# Nanobody mutations against a pyridoxamine 5'-phosphate oxidase family protein

Target, a pyridoxamine 5'-phosphate oxidase family protein: MNELAKEILDTVEVGALATVNADRTPLVTPLHFARLDDSIIWISEPTARHSVNAFRSGKAEFVVWDDKKRAVFLKTNVAEVSESEKEAAMAAYKKKLPSFMPRCQNPQLYVAPIGKLDEKTTTGNWLHFIA

Starting nanobody, numbered sequentially along the chain: DVQLQASGGGSVQAGGSLRLSCVASQNPSSFSWAGWYRQVPGSQRERVALIGPDVIAYAGSVEGRFTISRDNAKNSIYLQMNNLKPEDSAVYYCRAYKGSDYWGQGTQVTVSS

In silico complex, binder last:
Amino acid sequence: MNELAKEILDTVEVGALATVNADRTPLVTPLHFARLDDSIIWISEPTARHSVNAFRSGKAEFVVWDDKKRAVFLKTNVAEVSESEKEAAMAAYKKKLPSFMPRCQNPQLYVAPIGKLDEKTTTGNWLHFIA
Amino acid sequence: DVQLQASGGGSVQAGGSLRLSCVASQNPSSFSWAGWYRQVPGSQRERVALIGPDVIAYAGSVEGRFTISRDNAKNSIYLQMNNLKPEDSAVYYCRAYKGSDYWGQGTQVTVSS
Repeated sequence: MNELAKEILDTVEVGALATVNADRTPLVTPLHFARLDDSIIWISEPTARHSVNAFRSGKAEFVVWDDKKRAVFLKTNVAEVSESEKEAAMAAYKKKLPSFMPRCQNPQLYVAPIGKLDEKTTTGNWLHFIA
Repeated sequence: DVQLQASGGGSVQAGGSLRLSCVASQNPSSFSWAGWYRQVPGSQRERVALIGPDVIAYAGSVEGRFTISRDNAKNSIYLQMNNLKPEDSAVYYCRAYKGSDYWGQGTQVTVSS
């Protein structure tokens, strides 16, 4: 995986998840996230609008950027973390975000693959990935 | 604490219909949300449908063909499955959340072409 992308994804704590509402209007949701291997993971309520939107389409976009104007953009898919991977996902989340406690009454772990660098849309330090 | 019993699976030809039922030991209105999941051997369970107080949602692969509903008087959650395809073949599980996760035992759906 690209080393700049790893640095940004492992350092920056919050990214923005873009999803599409049922009426096809956009929704943007800031999320605390962590990287697990070649995926990002986060915790949300399954009834939250962004969770419902991603469940309906299976698709989302995610962006994270740092204070040096370097960014990772993901065009990706969203799924629940499998039962067998929940421990590893939670460990990665807590390792990156040891002081953060999500304010979910009904928490579920979600996963989105990072995918491959898209050379056509990547410009300088704005790295675009397609899963 | 919460007991769930799924039933209604079976074999059907492509294009056919089945209705799955999940009987709960408590009124489904007491659940934060409930849903149906499915699993093909060698794969993880995947979401199919979700029902909550203010939301109903489906996986895109089943939207327009499947309908989740509940009947609180019968302590039941249903999945009406229309226009079934061979790729819908799986073990189907109901799930409810009330402070913790609760899962029903699976019911097999087999769709032949």

All complexes were modeled, and all binding outcomes were predicted from them rather than measured.

## Y58W

The CDR2 mutation Y58W gave much lower predicted affinity than the starting design and was dropped. Binder Y58 had only grazed target F55 and R56. With the larger tryptophan, the nanobody could not be placed reliably, leaving no contacts to explain the loss.

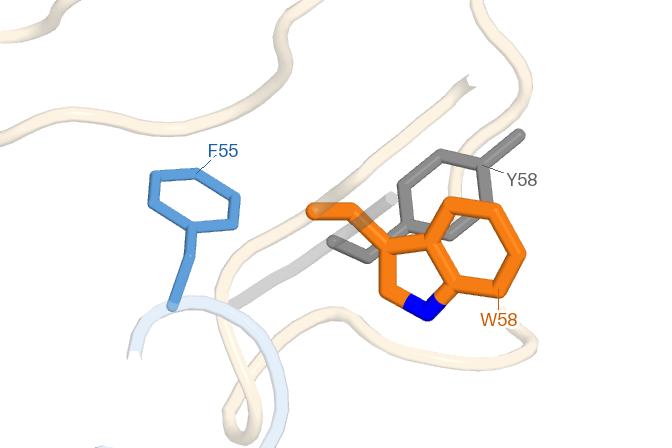
Y58W beside target F55, with the old side chain in gray, the new one in orange and the target in blue. Each close-up shows one of several predicted models, with close polar atoms joined by dashes; only those that persist from model to model count as bonds in the text.

## A57Y+Y58E+Y97Q

A57Y+Y58E+Y97Q caused a large predicted loss and was discarded. Binder A57 had rested against target V52 and F55, and binder Y97 against target N106. No dependable complex emerged. Tyrosine may have crowded the hydrophobic site that alanine fitted, but no mutation was isolated.

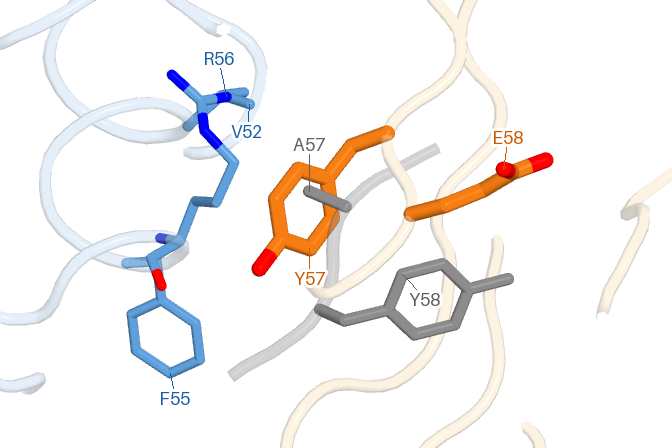
A57Y and Y58E with target V52, F55 and R56.

## L50Y+V55T+D101Y

With L50Y+V55T+D101Y, predicted affinity decreased sharply, and the starting design remained the running best. Binder L50 had lightly touched target P46, V52 and F55, binder V55 had packed against target T47 and V52, and binder D101 had no stable contact. The new binding mode was uncertain. Added bulk at position 50 or polarity at 55 could have disturbed this largely nonpolar patch.

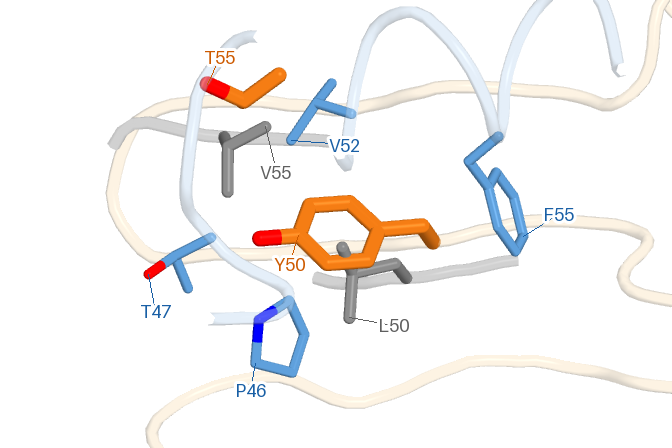
L50Y and V55T with target P46, T47, V52 and F55.

## K98L

K98L left predicted affinity essentially unchanged and was not kept. Neither lysine nor leucine at this CDR3 position engaged the target consistently, which probably explains why removing the charge mattered little.

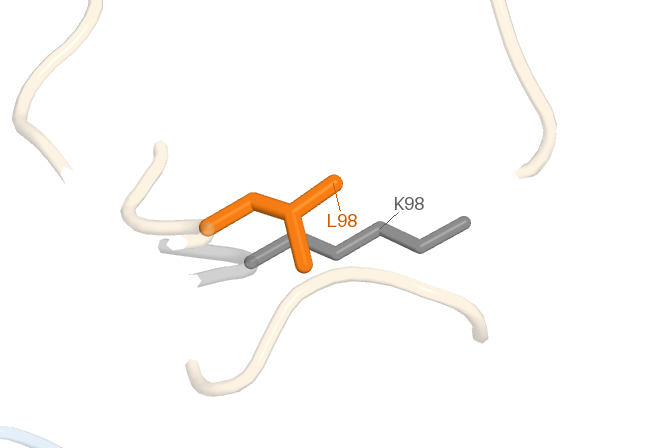
K98L, with no target residue near enough to draw.

## V55I

The V55I design underperformed in silico and was set aside. Isoleucine met target T47 and V52, just as valine had. Its extra carbon found no new partner, and the unchanged contacts did not account for the decrease.

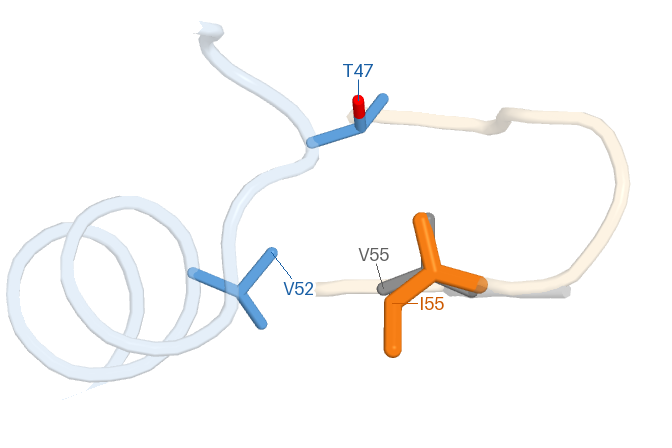
V55I with target T47 and V52.

## G52S

G52S produced a predicted gain and became the running best. Binder G52 in CDR2 had made no lasting contact, whereas serine brushed target T47, and binder L50 now packed against target P46. Serine is less flexible than glycine, so it may have steadied the loop against this surface.

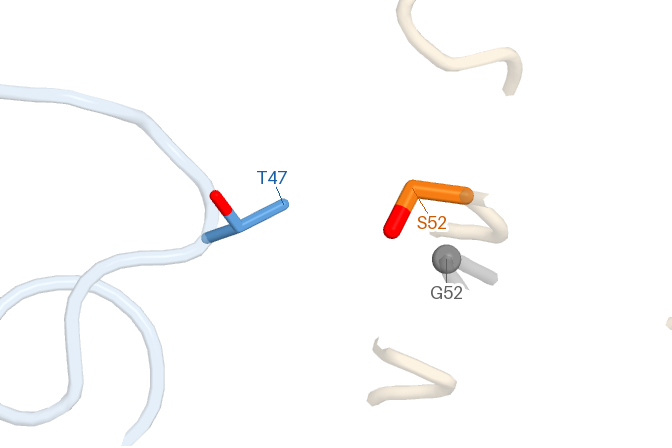
G52S with target T47.

## S30T

S30T performed about as well in silico as the running best and was not adopted. This CDR1 position lacked a steady target partner with either residue, so the added methyl group apparently had nothing to act on.

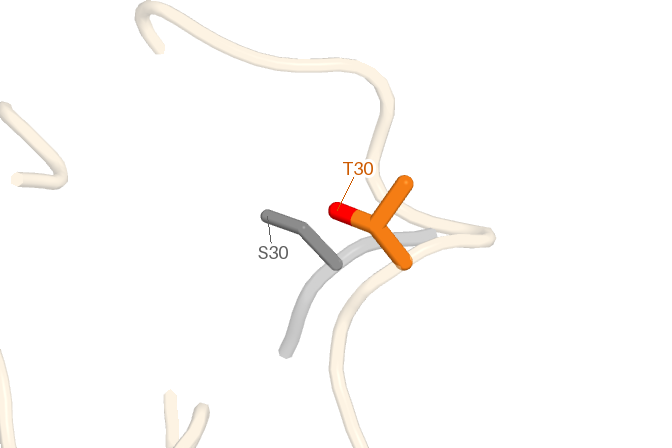
S30T, with no target residue within drawing range.

## S32D+S52G+D101H

Predicted affinity was far lower for S32D+S52G+D101H, which was rejected. In the running best, binder S32 hydrogen-bonded to target N106, and binder D101 formed a salt bridge with target K86 while lying near the like-charged target E83. The mutant had no reliable placement. Altering both polar contacts and reverting position 52 could each have contributed.

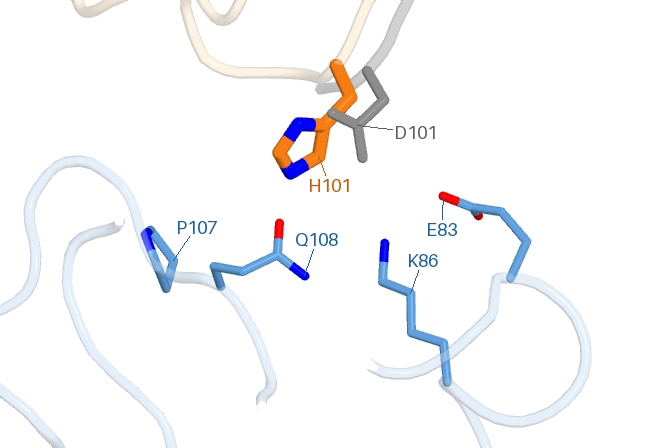
D101H with target E83, K86, P107 and Q108.

## S52G+Y58R+Y97L

S52G+Y58R+Y97L strongly underperformed in silico, leaving the running best in place. It removed the binder serine beside target T47 and the aromatic ring against target N106, and put a positive charge at a position that had bordered target R56. Any of these might have been costly, but the modeled complex was too uncertain to tell.

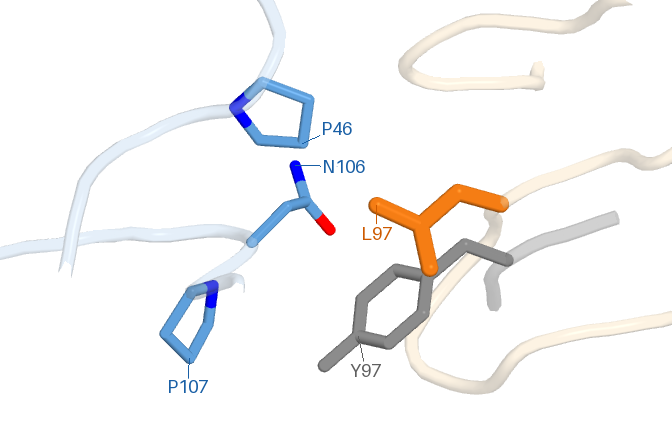
Y97L with target P46, N106 and P107.

## R95N

Predicted affinity increased with R95N, which was carried forward alongside G52S. Binder R95 in CDR3 had formed a salt bridge with target E80 and a hydrogen bond with target Q108, but sat near the positive target K86. Asparagine made no persistent contact, while binder L50 gained packing against target T47. Arginine's bulk and its repulsion from the lysine may have cost more than its bonds returned.

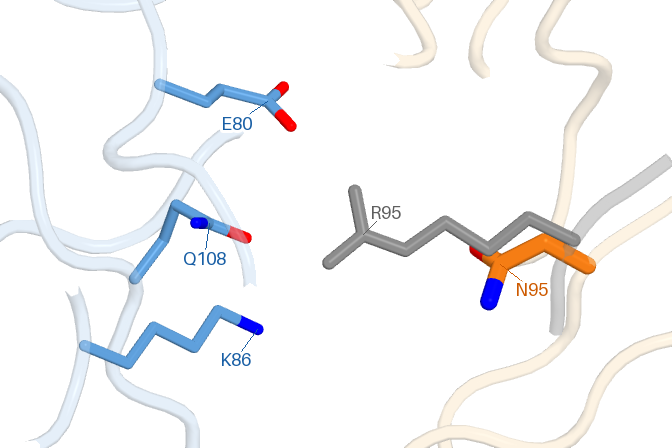
R95N with target E80, K86 and Q108.

## A57S+Y58V+A59K

A large predicted loss followed A57S+Y58V+A59K, and none of the mutations was retained. Binder S57 still met target V52 but lacked alanine's contact with target F55, while positions 58 and 59 kept their partners. Binder L50 also lost its packing against target T47.

Binder W33 gained contact with target Q108, and binder G60 a backbone hydrogen bond with target F55. Poorer nonpolar packing in CDR2 plausibly outweighed these additions, although the mutations' effects could not be separated.

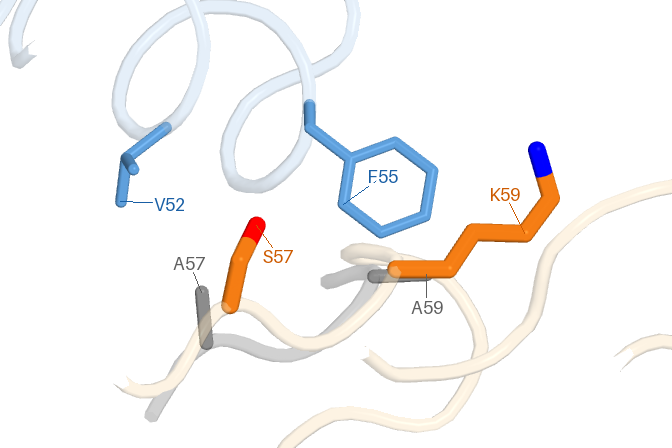
A57S and A59K with target V52 and F55.

## Y97W

Y97W lowered predicted affinity and was not kept. Binder Y97 had lain against target N106. Tryptophan preserved that contact, added a hydrogen bond to the same residue and reached target P107. The richer contacts therefore did not explain the outcome.

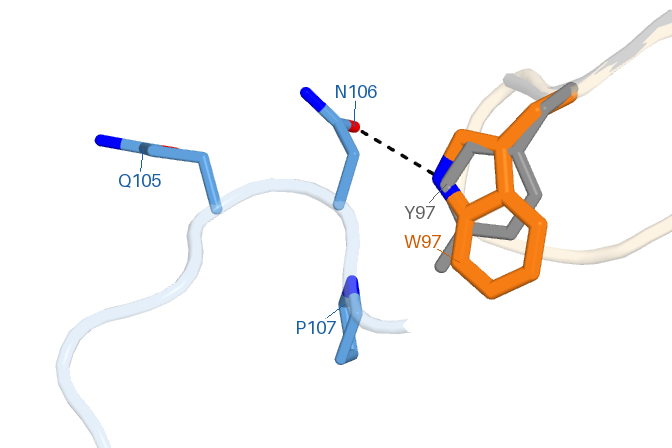
Y97W with target Q105, N106 and P107.

## S52A+P53K+N95R

For S52A+P53K+N95R, predicted affinity decreased steeply, and the running best stood. Binder position 52 still skimmed target T47, and position 53 remained without a steady partner. The restored arginine regained its bonds to target E80 and Q108, along with its proximity to target K86.

Binder R47 lost its salt bridge with target E80 and gained a hydrogen bond to the backbone of target V78, while binder L50 shifted from target P46 and T47 to F55. The two binder arginines may have competed for the glutamate. That would agree with the R95N result, though the other mutations could share responsibility.

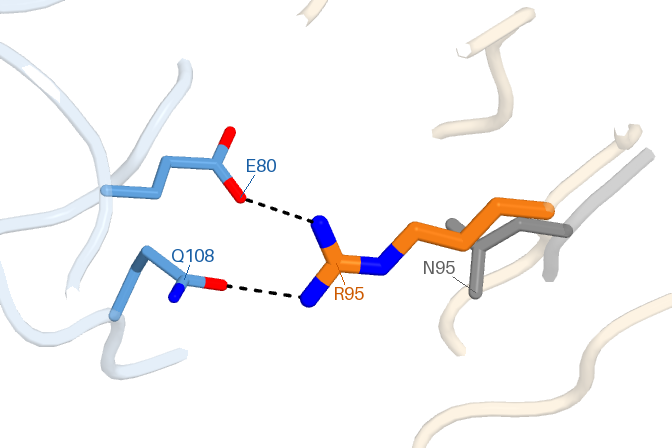
N95R with target E80 and Q108.

## P28V+W33Y+N95H

P28V+W33Y+N95H outperformed the running best in silico and replaced it. Binder Y33 in CDR1 packed against target P46 and N106, as tryptophan had, and positions 28 and 95 had no stable contact before or after. The contacts offered no clear cause, and the gain could not be assigned to one mutation.

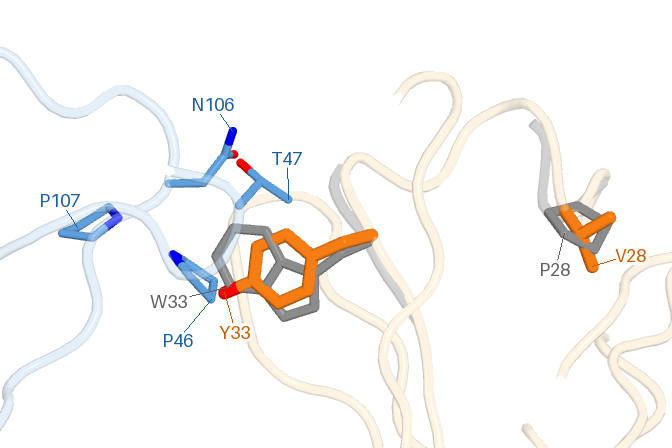
W33Y and P28V with target P46, T47, N106 and P107.

## Y33E+A57P+Y58V

Y33E+A57P+Y58V had much lower predicted affinity and was dropped. Binder Y33 had covered target P46 and N106, and binder A57 had met target V52 and F55. No trustworthy binding mode was found. Replacing an aromatic ring with a charge could have weakened packing, and proline could have distorted the CDR2 backbone.

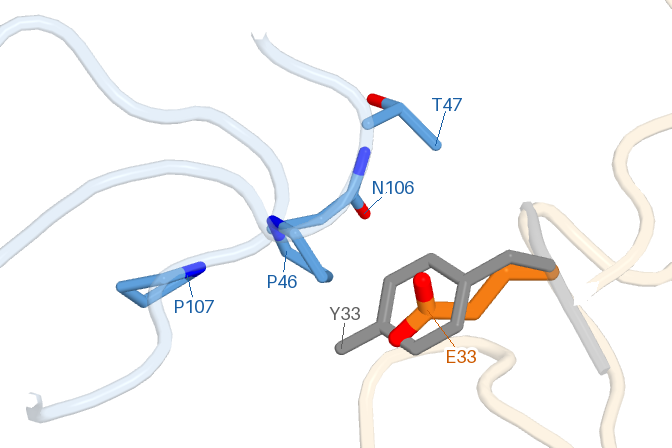
Y33E, overlaid on the earlier design's pose, with target P46, T47, N106 and P107.

## P28V+W33Y+G52S+R95H relative to the start

The best design overall carried P28V+W33Y+G52S+R95H. Its predicted affinity was far higher than that of the starting nanobody, and its interface was modeled with confidence.

Final sequence: DVQLQASGGGSVQAGGSLRLSCVASQNVSSFSYAGWYRQVPGSQRERVALISPDVIAYAGSVEGRFTISRDNAKNSIYLQMNNLKPEDSAVYYCHAYKGSDYWGQGTQVTVSS

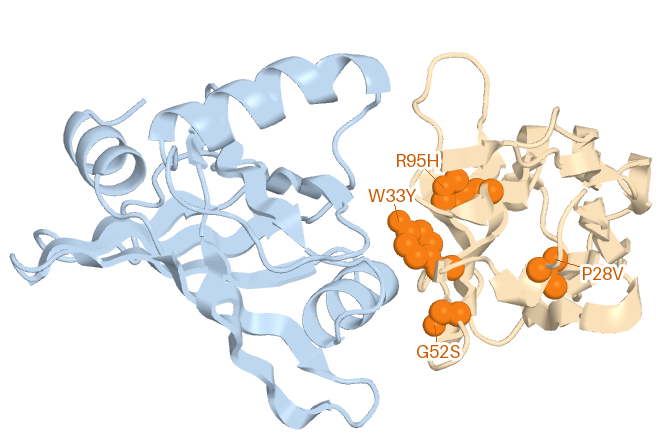
The whole final complex, with the target in pale blue, the binder in pale orange and side chains that differ from the start as orange spheres.

## What the predictions favor

The predictions favor compact nonpolar CDR2 side chains against target P46, T47, V52 and F55. Binder L50, V55, A57 and A59 supplied this packing, and serine was preferred to glycine at binder position 52. Aromatic residues suited the neighboring surface, with binder Y33 on target P46 and N106 and binder Y97 on target N106, supported by a hydrogen bond from binder S32.

The framework also carried part of the modeled interface, although these positions were never varied. Binder Y37 and R47 engaged target E80 through a hydrogen bond and a salt bridge, binder G60 and E63 met target R56, and binder Q44 rested on target S82.

At binder position 95, the predictions favor a shorter, largely neutral residue, such as asparagine or histidine, over arginine, even at the cost of a salt bridge. They argue against enlarging binder V55 to isoleucine, or Y58 or Y97 to tryptophan. Every design that replaced binder A57 or Y58 showed a large predicted loss, so both are best retained, although only Y58 was mutated alone.